# Nanobody design against a Terasakiella pusilla Hpt domain protein

The starting design was a 126-residue nanobody set against a mostly helical surface of an Hpt domain-containing protein from Terasakiella pusilla, mainly through CDR3. All structures were computed, and each change in binding reflects a prediction of the variant's interface rather than a measurement.

Target sequence: MQDDIQNKLALMQQNFRQKLWDVASDLQTWQTADRFDDLLFLTHKYAGSAGTFGLGETSERLKEFELKLKQLPHPVSDEEAIKLYQEASALLGTEQKND

Starting nanobody: QVQLQESGGGLVQAGGSLTLSCAVSGLTSRNNVVGWFRQAPGKEREFVAAIRRGGGSTYYTDSVKGRFTISRDNAKNTVFLQMNSLKPEDTAVYYCAAEKVFIYSLIEDDEGYDYWGQGTQVTVSS

The predicted pose of the binder on its target:
């Protein structure tokens, strides 16, 4: 019983991590500031979801990144947006973290 | 606040046609996607078609290409699935689904969609 529950949670976490990796790969293809609002939405969404799936460090880093995005002067340039997409991609592509 | 409501299902003979509609509310993001999935009894839910708001790109699973057409009327907030040359294998409950942000690698993945309608039955008799 306890082992089955922990196995299910680990599988759910890994499935969620795979989704984050898929999103990270897509972010690397984004080339214009037109998708900046999409990045902001995804950051918020996955900050919440990561907490739900027990990825608390990932959730906190996403919350910090979301705050960074909200504080930027708007509109951002394409060049600035691409750097932010790549930063988000690296954050979402992380498999394990130490405090 | 995103809500989806399907209509247009029913019984049709093989070779016939149906048009499914999905009334969409609350989906205002620039690059949203609306898709159709279907689930036959005893089978897993599978991707059918999707349409992206930005640029109007459409996506289809191979088994429906050339027979099904997805379209979108932004003025009426409605997405349509025109199904032609229907086969008994197309019998399923069809679900409309949506996501606020288009992600290419997740377009065919039902876990990439956060908002779902209740489904509409399509039955194709032989």
């Amino acid at each position: 019983m306890q082992d089955d529950i922990q196995n299910k949670l680990a599988l759910m976490q890994q499935n969620f991590r795979q989704k984050l990796w898929d999103v990270a790969s897509d972010l690397q293809t984004w080339q214009t500031a037109d998708r900046f609002d999409d990045l902001l939405f995804l950051t918020h969404k996955y900050a919440g979801s990561a907490g739900t799936f027990g990825l608390g460090e990932t959730s906190e880093r996403l919350k910090e990144f979301e705050l960074k995005l909200k504080q930027l002067p708007h509109p951002v340039s394409d060049e600035e947006a691409i750097k932010l997409y790549q930063e988000a991609s690296a954050l979402l592509g992380t498999e394990q973290k130490n405090d | 606040q995103v809500q989806l409501q399907e209509s247009g299902g029913g019984l049709v003979q093989a070779g016939g046609s149906l048009t499914l509609s999905c009334a969409v509310s609350g989906l205002t993001s620039r690059n949203n996607v609306v898709g159709w999935f279907r689930q036959a009894p005893g089978k897993e839910r599978e991707f059918v078609a999707a349409i992206r708001r930005g640029g109007g790109s459409t996506y289809y699973t191979d088994s429906v290409k050339g027979r099904f057409t997805i379209s979108r009327d932004n003025a009426k907030n409605t997405v349509f699935l025109q199904m032609n040359s229907l086969k008994p294998e197309d019998t399923a409950v069809y679900y409309c689904a949506a996501e606020k942000v288009f992600i290419y690698s997740l377009i065919e993945d039902d876990e990439g969609y956060d908002y779902w309608g209740q489904g509409t039955q399509v039955t194709v008799s032989s």

Numbering runs sequentially along each chain rather than by an antibody scheme, and all swaps were in the binder. In CDR3, Val101 rested against target Asp38, Phe41 and Leu42, Ile103 against target Val23 and Asp26, and Leu106 against target Lys19 and Asp22. Binder Glu99 and Asp114 formed salt bridges with target Lys45, and Asn31 in CDR1 hydrogen-bonded to target Asp38.

1. The first trial paired p.Tyr104Pro with p.Ile107Leu in CDR3. Tyr104 had a backbone hydrogen bond to target Asp26, and Ile107 had no stable contact. The variant was predicted to bind better and became the current lead. Pro104 only grazed Asp26 and Leu107 stayed clear, but binder Val101 reached target Trp30, Asn31 met target Arg35, and Glu111 paired with target Lys19. Some contacts went, including the Glu99 salt bridge. Proline may have stiffened the loop in a useful shape, though neither swap was tested alone.

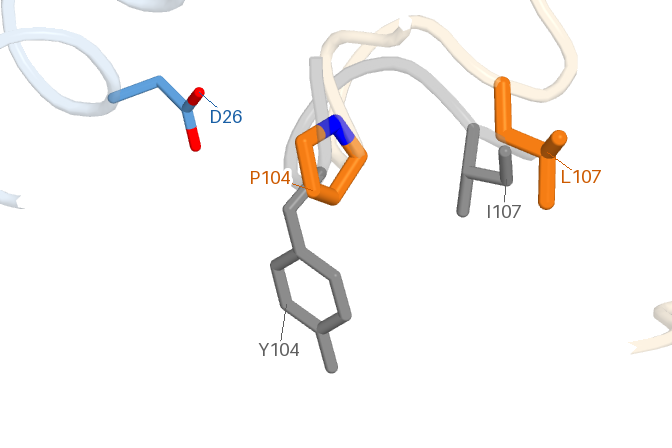
p.Tyr104Pro and p.Ile107Leu with target Asp26, showing old side chains in gray, new ones in orange and target residues in blue. Throughout, dashed lines are the polar contacts of just the one model drawn; some don't hold up in repeat predictions, and the text doesn't count them.

2. With p.Asn31Gln came p.Asp109Asn in CDR3. Asn31 lay against target Arg35 and hydrogen-bonded to Asp38, while Asp109 formed a salt bridge with target Lys19. The computed reading was a large loss in affinity. Gln31 touched both partners without the hydrogen bond, and neither Asn109 nor binder Glu111 paired with Lys19. The longer amide and the missing charge could each have cost polar anchoring.

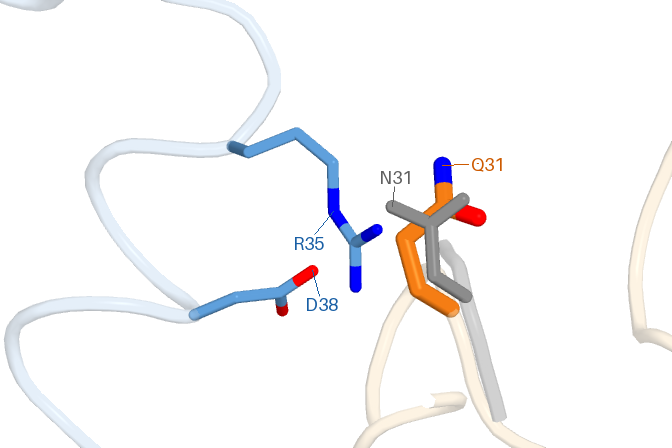
p.Asn31Gln beside target Arg35 and Asp38.

3. This trial combined p.Val101Ser, p.Ile103Asn and p.Leu106Tyr. Val101 sat among target Trp30, Asp38, Phe41 and Leu42, Ile103 against target Val23 and Asp26, and Leu106 against target Lys19. The swaps sharply lowered predicted affinity. No reliable placement emerged, plausibly because polar groups had replaced the hydrophobic core of the interface.

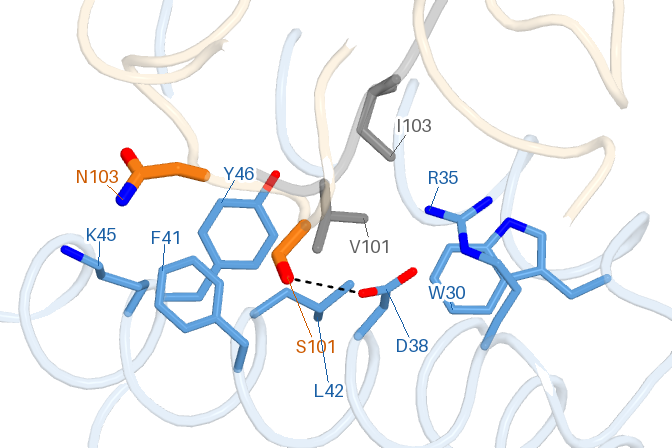
p.Val101Ser and p.Ile103Asn, with target residues including Trp30, Phe41 and Leu42.

4. Next were p.Ser105Arg and p.Glu111Phe, both in CDR3. Ser105 touched target Asp22, and Glu111 had its salt bridge to target Lys19. This variant was expected to bind better and took over as the current lead. Arg105 added a salt bridge to Asp22, while Phe111 settled against target Phe16, Lys19 and Tyr46. Matching an acid and covering an aromatic patch together seemed to outweigh the lost ion pair.

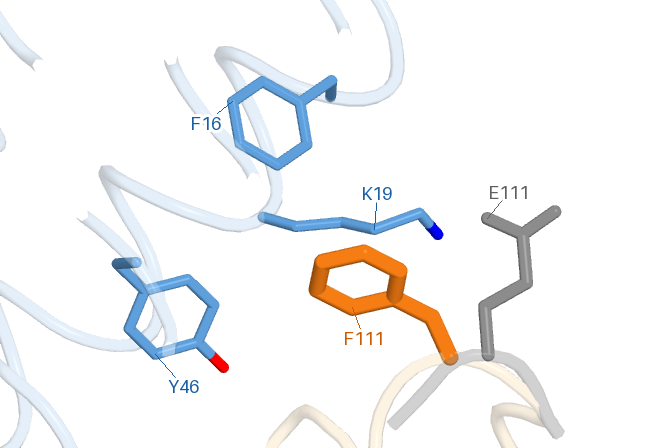
p.Glu111Phe with target Phe16, Lys19 and Tyr46.

5. The same positions received p.Arg105Ile and p.Phe111Tyr. Arg105 had paired with target Asp22, and Phe111 had covered target Phe16, Lys19 and Tyr46. The prediction pointed to a large affinity loss. Ile105 touched Asp22 but could not form a salt bridge. Tyr111 left Tyr46, met target Phe53 and hydrogen-bonded to target Ser49. Either the lost charge or the shifted ring could have been responsible.

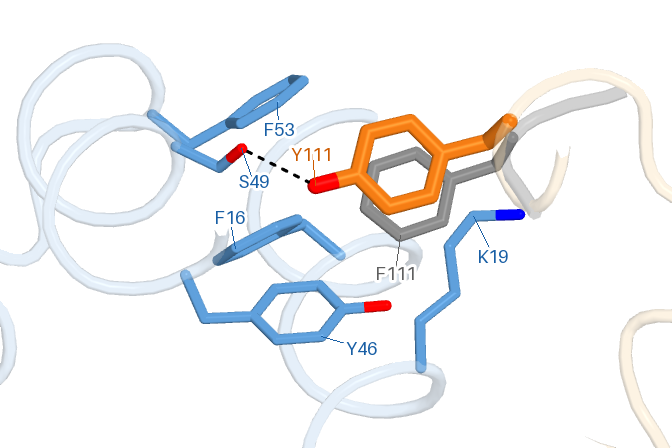
p.Phe111Tyr with target Phe16, Lys19, Tyr46, Ser49 and Phe53.

6. Here p.Arg30Thr in CDR1 joined p.Val101Ile. Arg30 brushed target Asp34, and Val101 occupied the site around target Trp30, Phe41 and Leu42. The pair lowered modelled affinity. Ile101 kept valine's partners, but Thr30 made no lasting contact and binder Asn31 left target Arg35. A looser CDR1 or crowding by the larger isoleucine might explain it.

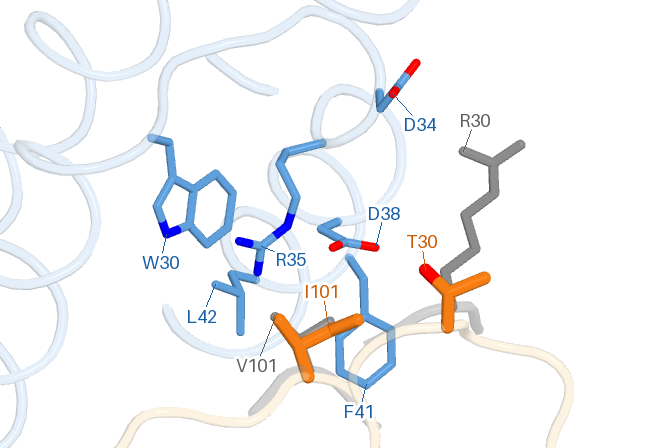
p.Val101Ile and p.Arg30Thr, with target residues including Trp30, Asp34, Phe41 and Leu42.

7. The swaps were p.Asn31Thr and p.Phe111Ile. Asn31 engaged target Arg35 and Asp38, and Phe111 lay on target Phe16, Lys19 and Tyr46. The variant was predicted to bind worse and was dropped. Thr31 disengaged, Ile111 lost Tyr46, and binder Ile103 lost target Val23. A backbone hydrogen bond from Ile111 to target Lys45 and a salt bridge from binder Lys100 to Asp38 apparently did not make up for the shorter side chains' reach.

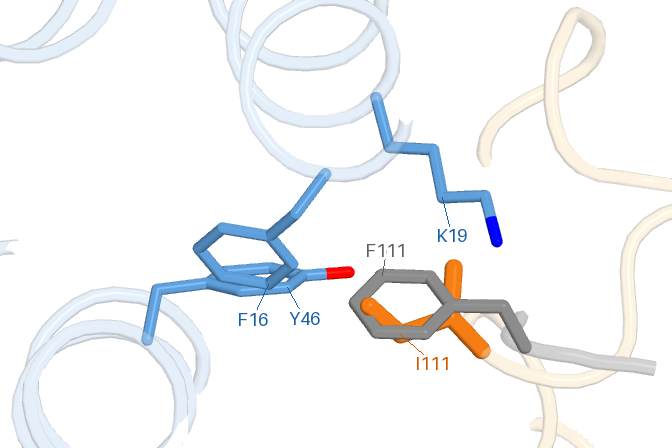
p.Phe111Ile with target Phe16, Lys19 and Tyr46.

8. This trial joined p.Val101Thr and p.Asp109Lys. Val101 filled the site by target Trp30, Phe41 and Leu42, and Asp109 paired with target Lys19. A large loss in affinity was the expected result. The binder had no dependable pose. Threonine matches valine's shape but brings a hydroxyl to a greasy site, and Lys109 would face a like charge, so both were suspects.

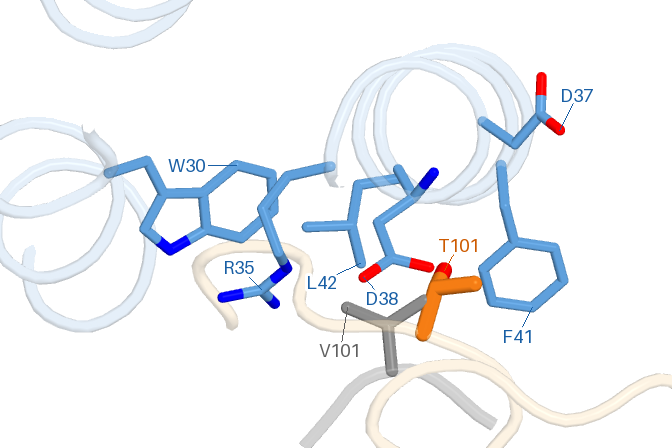
p.Val101Thr laid onto the earlier design's pose, with target residues including Trp30, Phe41 and Leu42.

9. In CDR1, p.Ser29Arg accompanied CDR3's p.Asp114Glu and p.Tyr115Val. Ser29 grazed target Asp38 and Tyr115 grazed target Phe41, while Asp114 touched Phe41 and paired with target Lys45. The swaps left predicted affinity about unchanged, and the current lead stood. Glu114 kept the salt bridge, and Val115 lost touch. Arg29 paired with Asp38, but binder Asn31 lost its hydrogen bond there, suggesting an exchange of contacts with little net benefit.

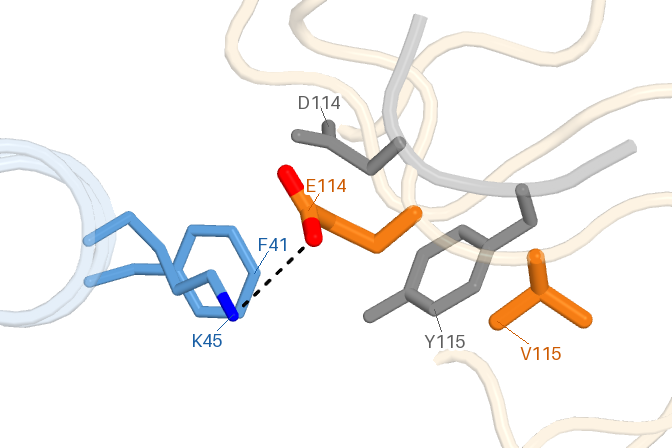
p.Asp114Glu and p.Tyr115Val with target Phe41 and Lys45.

10. The next pair was p.Asp109Asn and p.Phe111Leu. Both old residues met target Lys19, Asp109 by a salt bridge, and Phe111 also touched target Phe16 and Tyr46. The variant was computed to bind far worse and was set aside. Asn109 disengaged, and Leu111 offered only a backbone hydrogen bond to Lys19. Losing charge pairing and ring coverage together probably unseated this end of the loop.

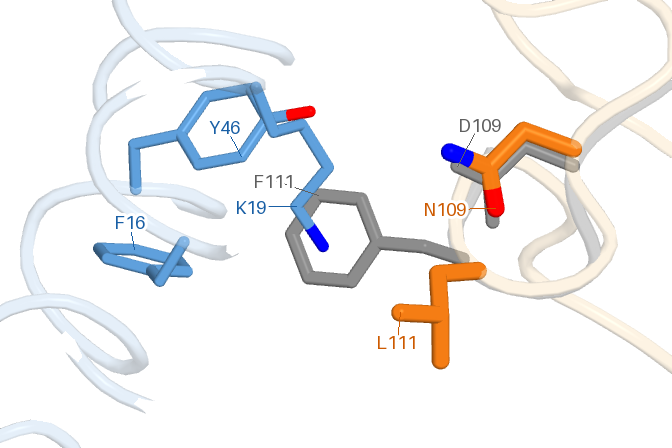
p.Phe111Leu and p.Asp109Asn with target Phe16, Lys19 and Tyr46.

11. This trial made p.Asn31Asp, p.Leu106Ile and p.Phe111Leu. Asn31 engaged target Arg35 and Asp38, Leu106 touched target Lys19, and Phe111 covered the Phe16 and Tyr46 patch on the target. The modelling indicated a steep loss in affinity. Asp31 lost contact, perhaps repelled by Asp38. Ile106 shifted to target Asp22 and Leu111 to target Phe53, so leucine again failed to take the ring's place.

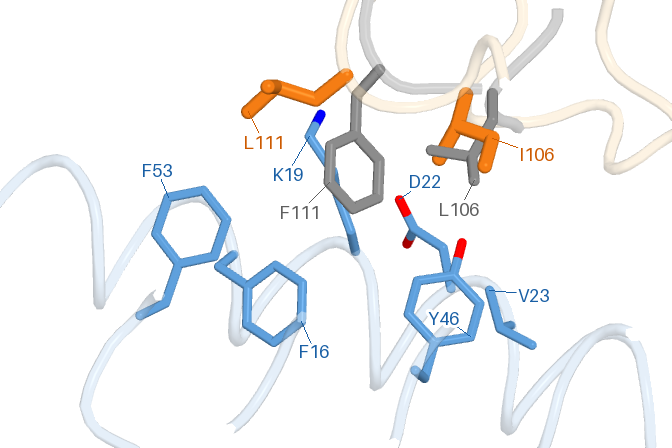
p.Phe111Leu and p.Leu106Ile, with target residues including Lys19, Asp22 and Phe53.

12. The swaps p.Ile103Glu and p.Leu106Met came together. Ile103 rested on target Val23 and Asp26, and Leu106 on target Lys19. They greatly reduced predicted affinity. No trustworthy pose was found. An acid beside Asp26 and the nonpolar Val23 seemed the likelier problem, though the milder methionine swap was not tested separately.

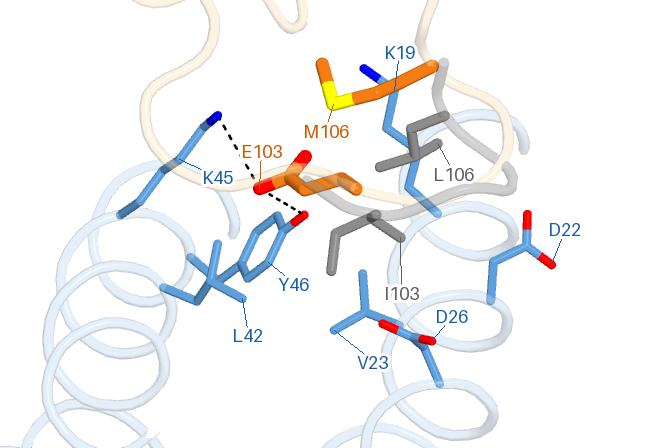
p.Ile103Glu and p.Leu106Met, with target residues including Lys19, Val23 and Asp26.

13. Here the swaps were p.Arg30Ile, p.Ile103Arg and p.Phe111Leu. Arg30 skimmed target Asp34, Ile103 met target Val23 and Asp26, and Phe111 met target Phe16, Lys19 and Tyr46. The variant was predicted to bind far worse and was discarded. Its placement was uncertain. Position 103 may need a nonpolar side chain more than a charge to match Asp26, but the other swaps clouded that reading.

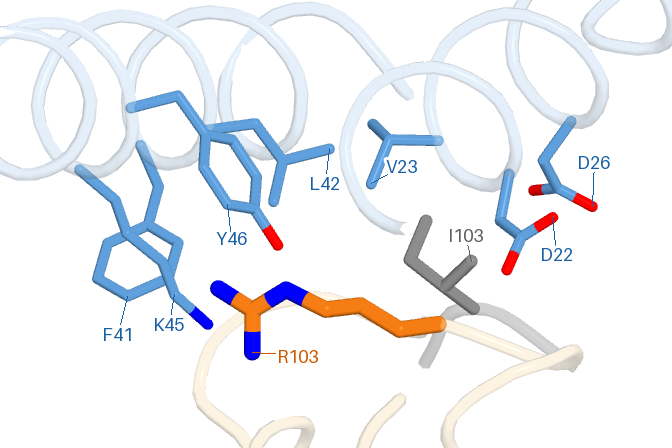
p.Ile103Arg laid onto the earlier design's pose, with target residues including Asp22, Val23 and Asp26.

14. In CDR2, p.Gly54Ser came with CDR3's p.Glu99Ala and p.Gly112Gln. Gly54 and Glu99 had no persistent contact, and Gly112 only brushed target Lys45. The computed reading was a gain in affinity, making this the current lead. Ser54 and Ala99 stayed off the target. The backbones of Gln112 and binder Phe111 hydrogen-bonded to Lys45, and binder Leu106 regained target Asp22. The loop seemed better seated, though no single swap could be credited.

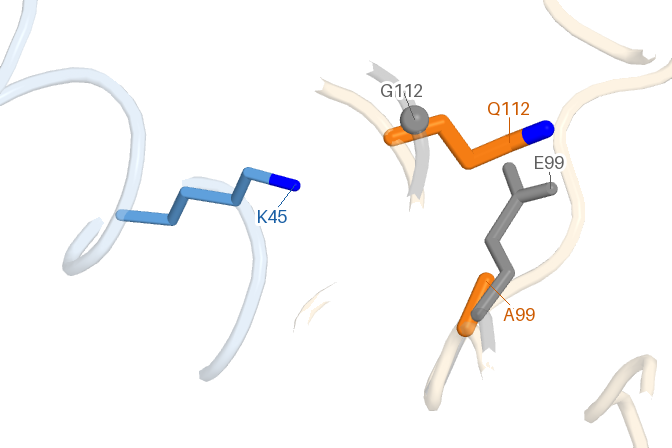
p.Gly112Gln and p.Glu99Ala with target Lys45.

15. This trial combined p.Asn31Tyr, p.Val101His and p.Asp109Gln. Asn31 engaged target Arg35 and Asp38, Val101 sat by target Trp30, Phe41 and Leu42, and Asp109 paired with target Lys19. The set sharply cut expected affinity. The binder could not be placed with confidence. Bulky rings in snug sites and the loss of an acid were all plausible causes.

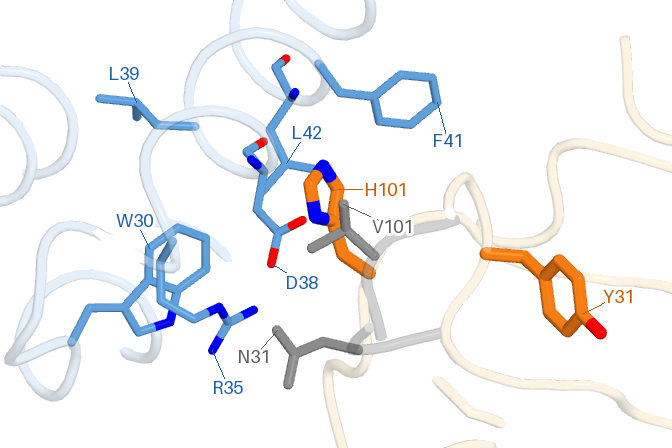
p.Val101His and p.Asn31Tyr laid onto the earlier design's pose, with target residues including Trp30, Arg35, Asp38 and Leu42.

16. The swaps were p.Arg30Lys, p.Asn31Pro and p.Asp109Asn. In the current lead, Arg30 had a salt bridge to target Asp34, Asn31 a hydrogen bond to target Asp38, and Asp109 a salt bridge to target Lys19. The variant was modelled as binding far worse and was not kept. Both CDR1 positions let go, although lysine retained the positive charge, and Asn109 touched Lys19 without pairing. Losing these polar anchors together likely accounted for the drop.

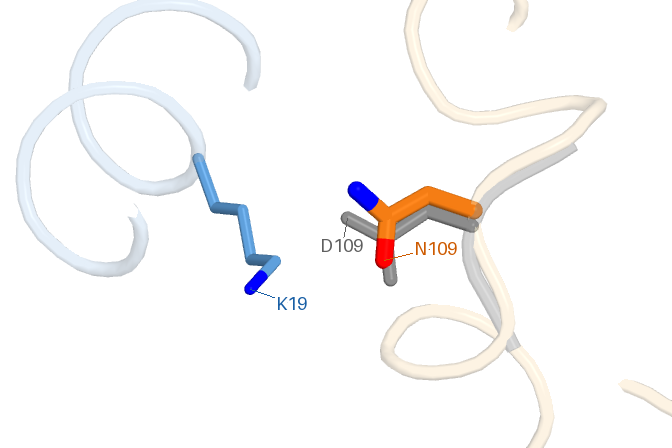
p.Asp109Asn with target Lys19.

17. This trial paired p.Val101Ala with p.Leu106Trp. Val101 touched target Trp30, Asp38, Phe41 and Leu42, and Leu106 touched target Lys19 and Asp22. The prediction was a large loss in affinity. Ala101 no longer reached Trp30 or Phe41. Trp106 added target Val23 and Tyr46 and a hydrogen bond to Asp22, but binder Ile103 lost Val23. Alanine may have underfilled its site while tryptophan displaced a neighbour.

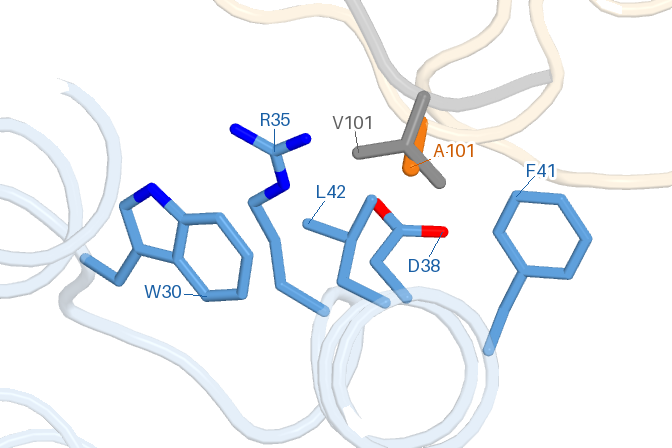
p.Val101Ala, with target residues including Trp30, Asp38, Phe41 and Leu42.

The best design overall came from trial 14 and carried p.Gly54Ser, p.Glu99Ala, p.Tyr104Pro, p.Ser105Arg, p.Ile107Leu, p.Glu111Phe and p.Gly112Gln. Its interface was modelled confidently, and it was predicted to bind far better than the start.

Final nanobody: QVQLQESGGGLVQAGGSLTLSCAVSGLTSRNNVVGWFRQAPGKEREFVAAIRRSGGSTYYTDSVKGRFTISRDNAKNTVFLQMNSLKPEDTAVYYCAAAKVFIPRLLEDDFQYDYWGQGTQVTVSS

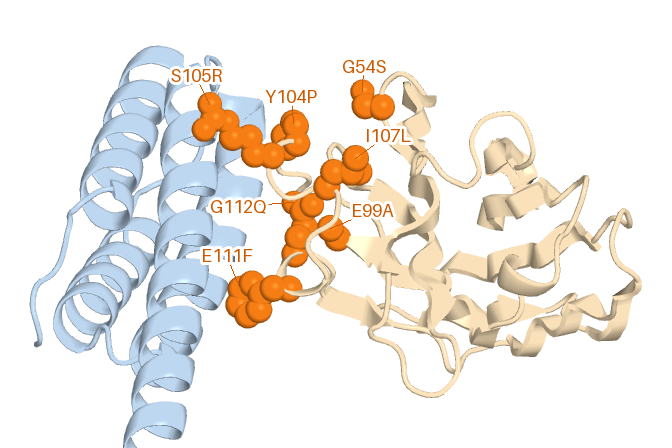
The final complex, with the target pale blue, the binder pale orange and side chains that differ from the start as orange spheres.

## What the predictions favored

Swaps always came in groups, so preferences at single positions were inferred. The predictions favored a hydrophobic CDR3 core: valine at 101 against target Trp30, Phe41 and Leu42, isoleucine at 103 against target Val23, leucine at 106 beside target Lys19 and Asp22, and phenylalanine at 111 over target Phe16 and Tyr46.

Around that core they favored matched polar groups: binder Arg30 for target Asp34, Asn31 for target Asp38, Arg105 for target Asp22, Asp109 for target Lys19, and an acid at 114 for target Lys45, which also bonded to the binder backbone at 111 and 112.

On these predictions, the changes to avoid were polar or differently sized residues at 101, polar or charged ones at 103, aliphatic ones or tyrosine at 111, replacement of Asn31, and loss of the negative charge at 109.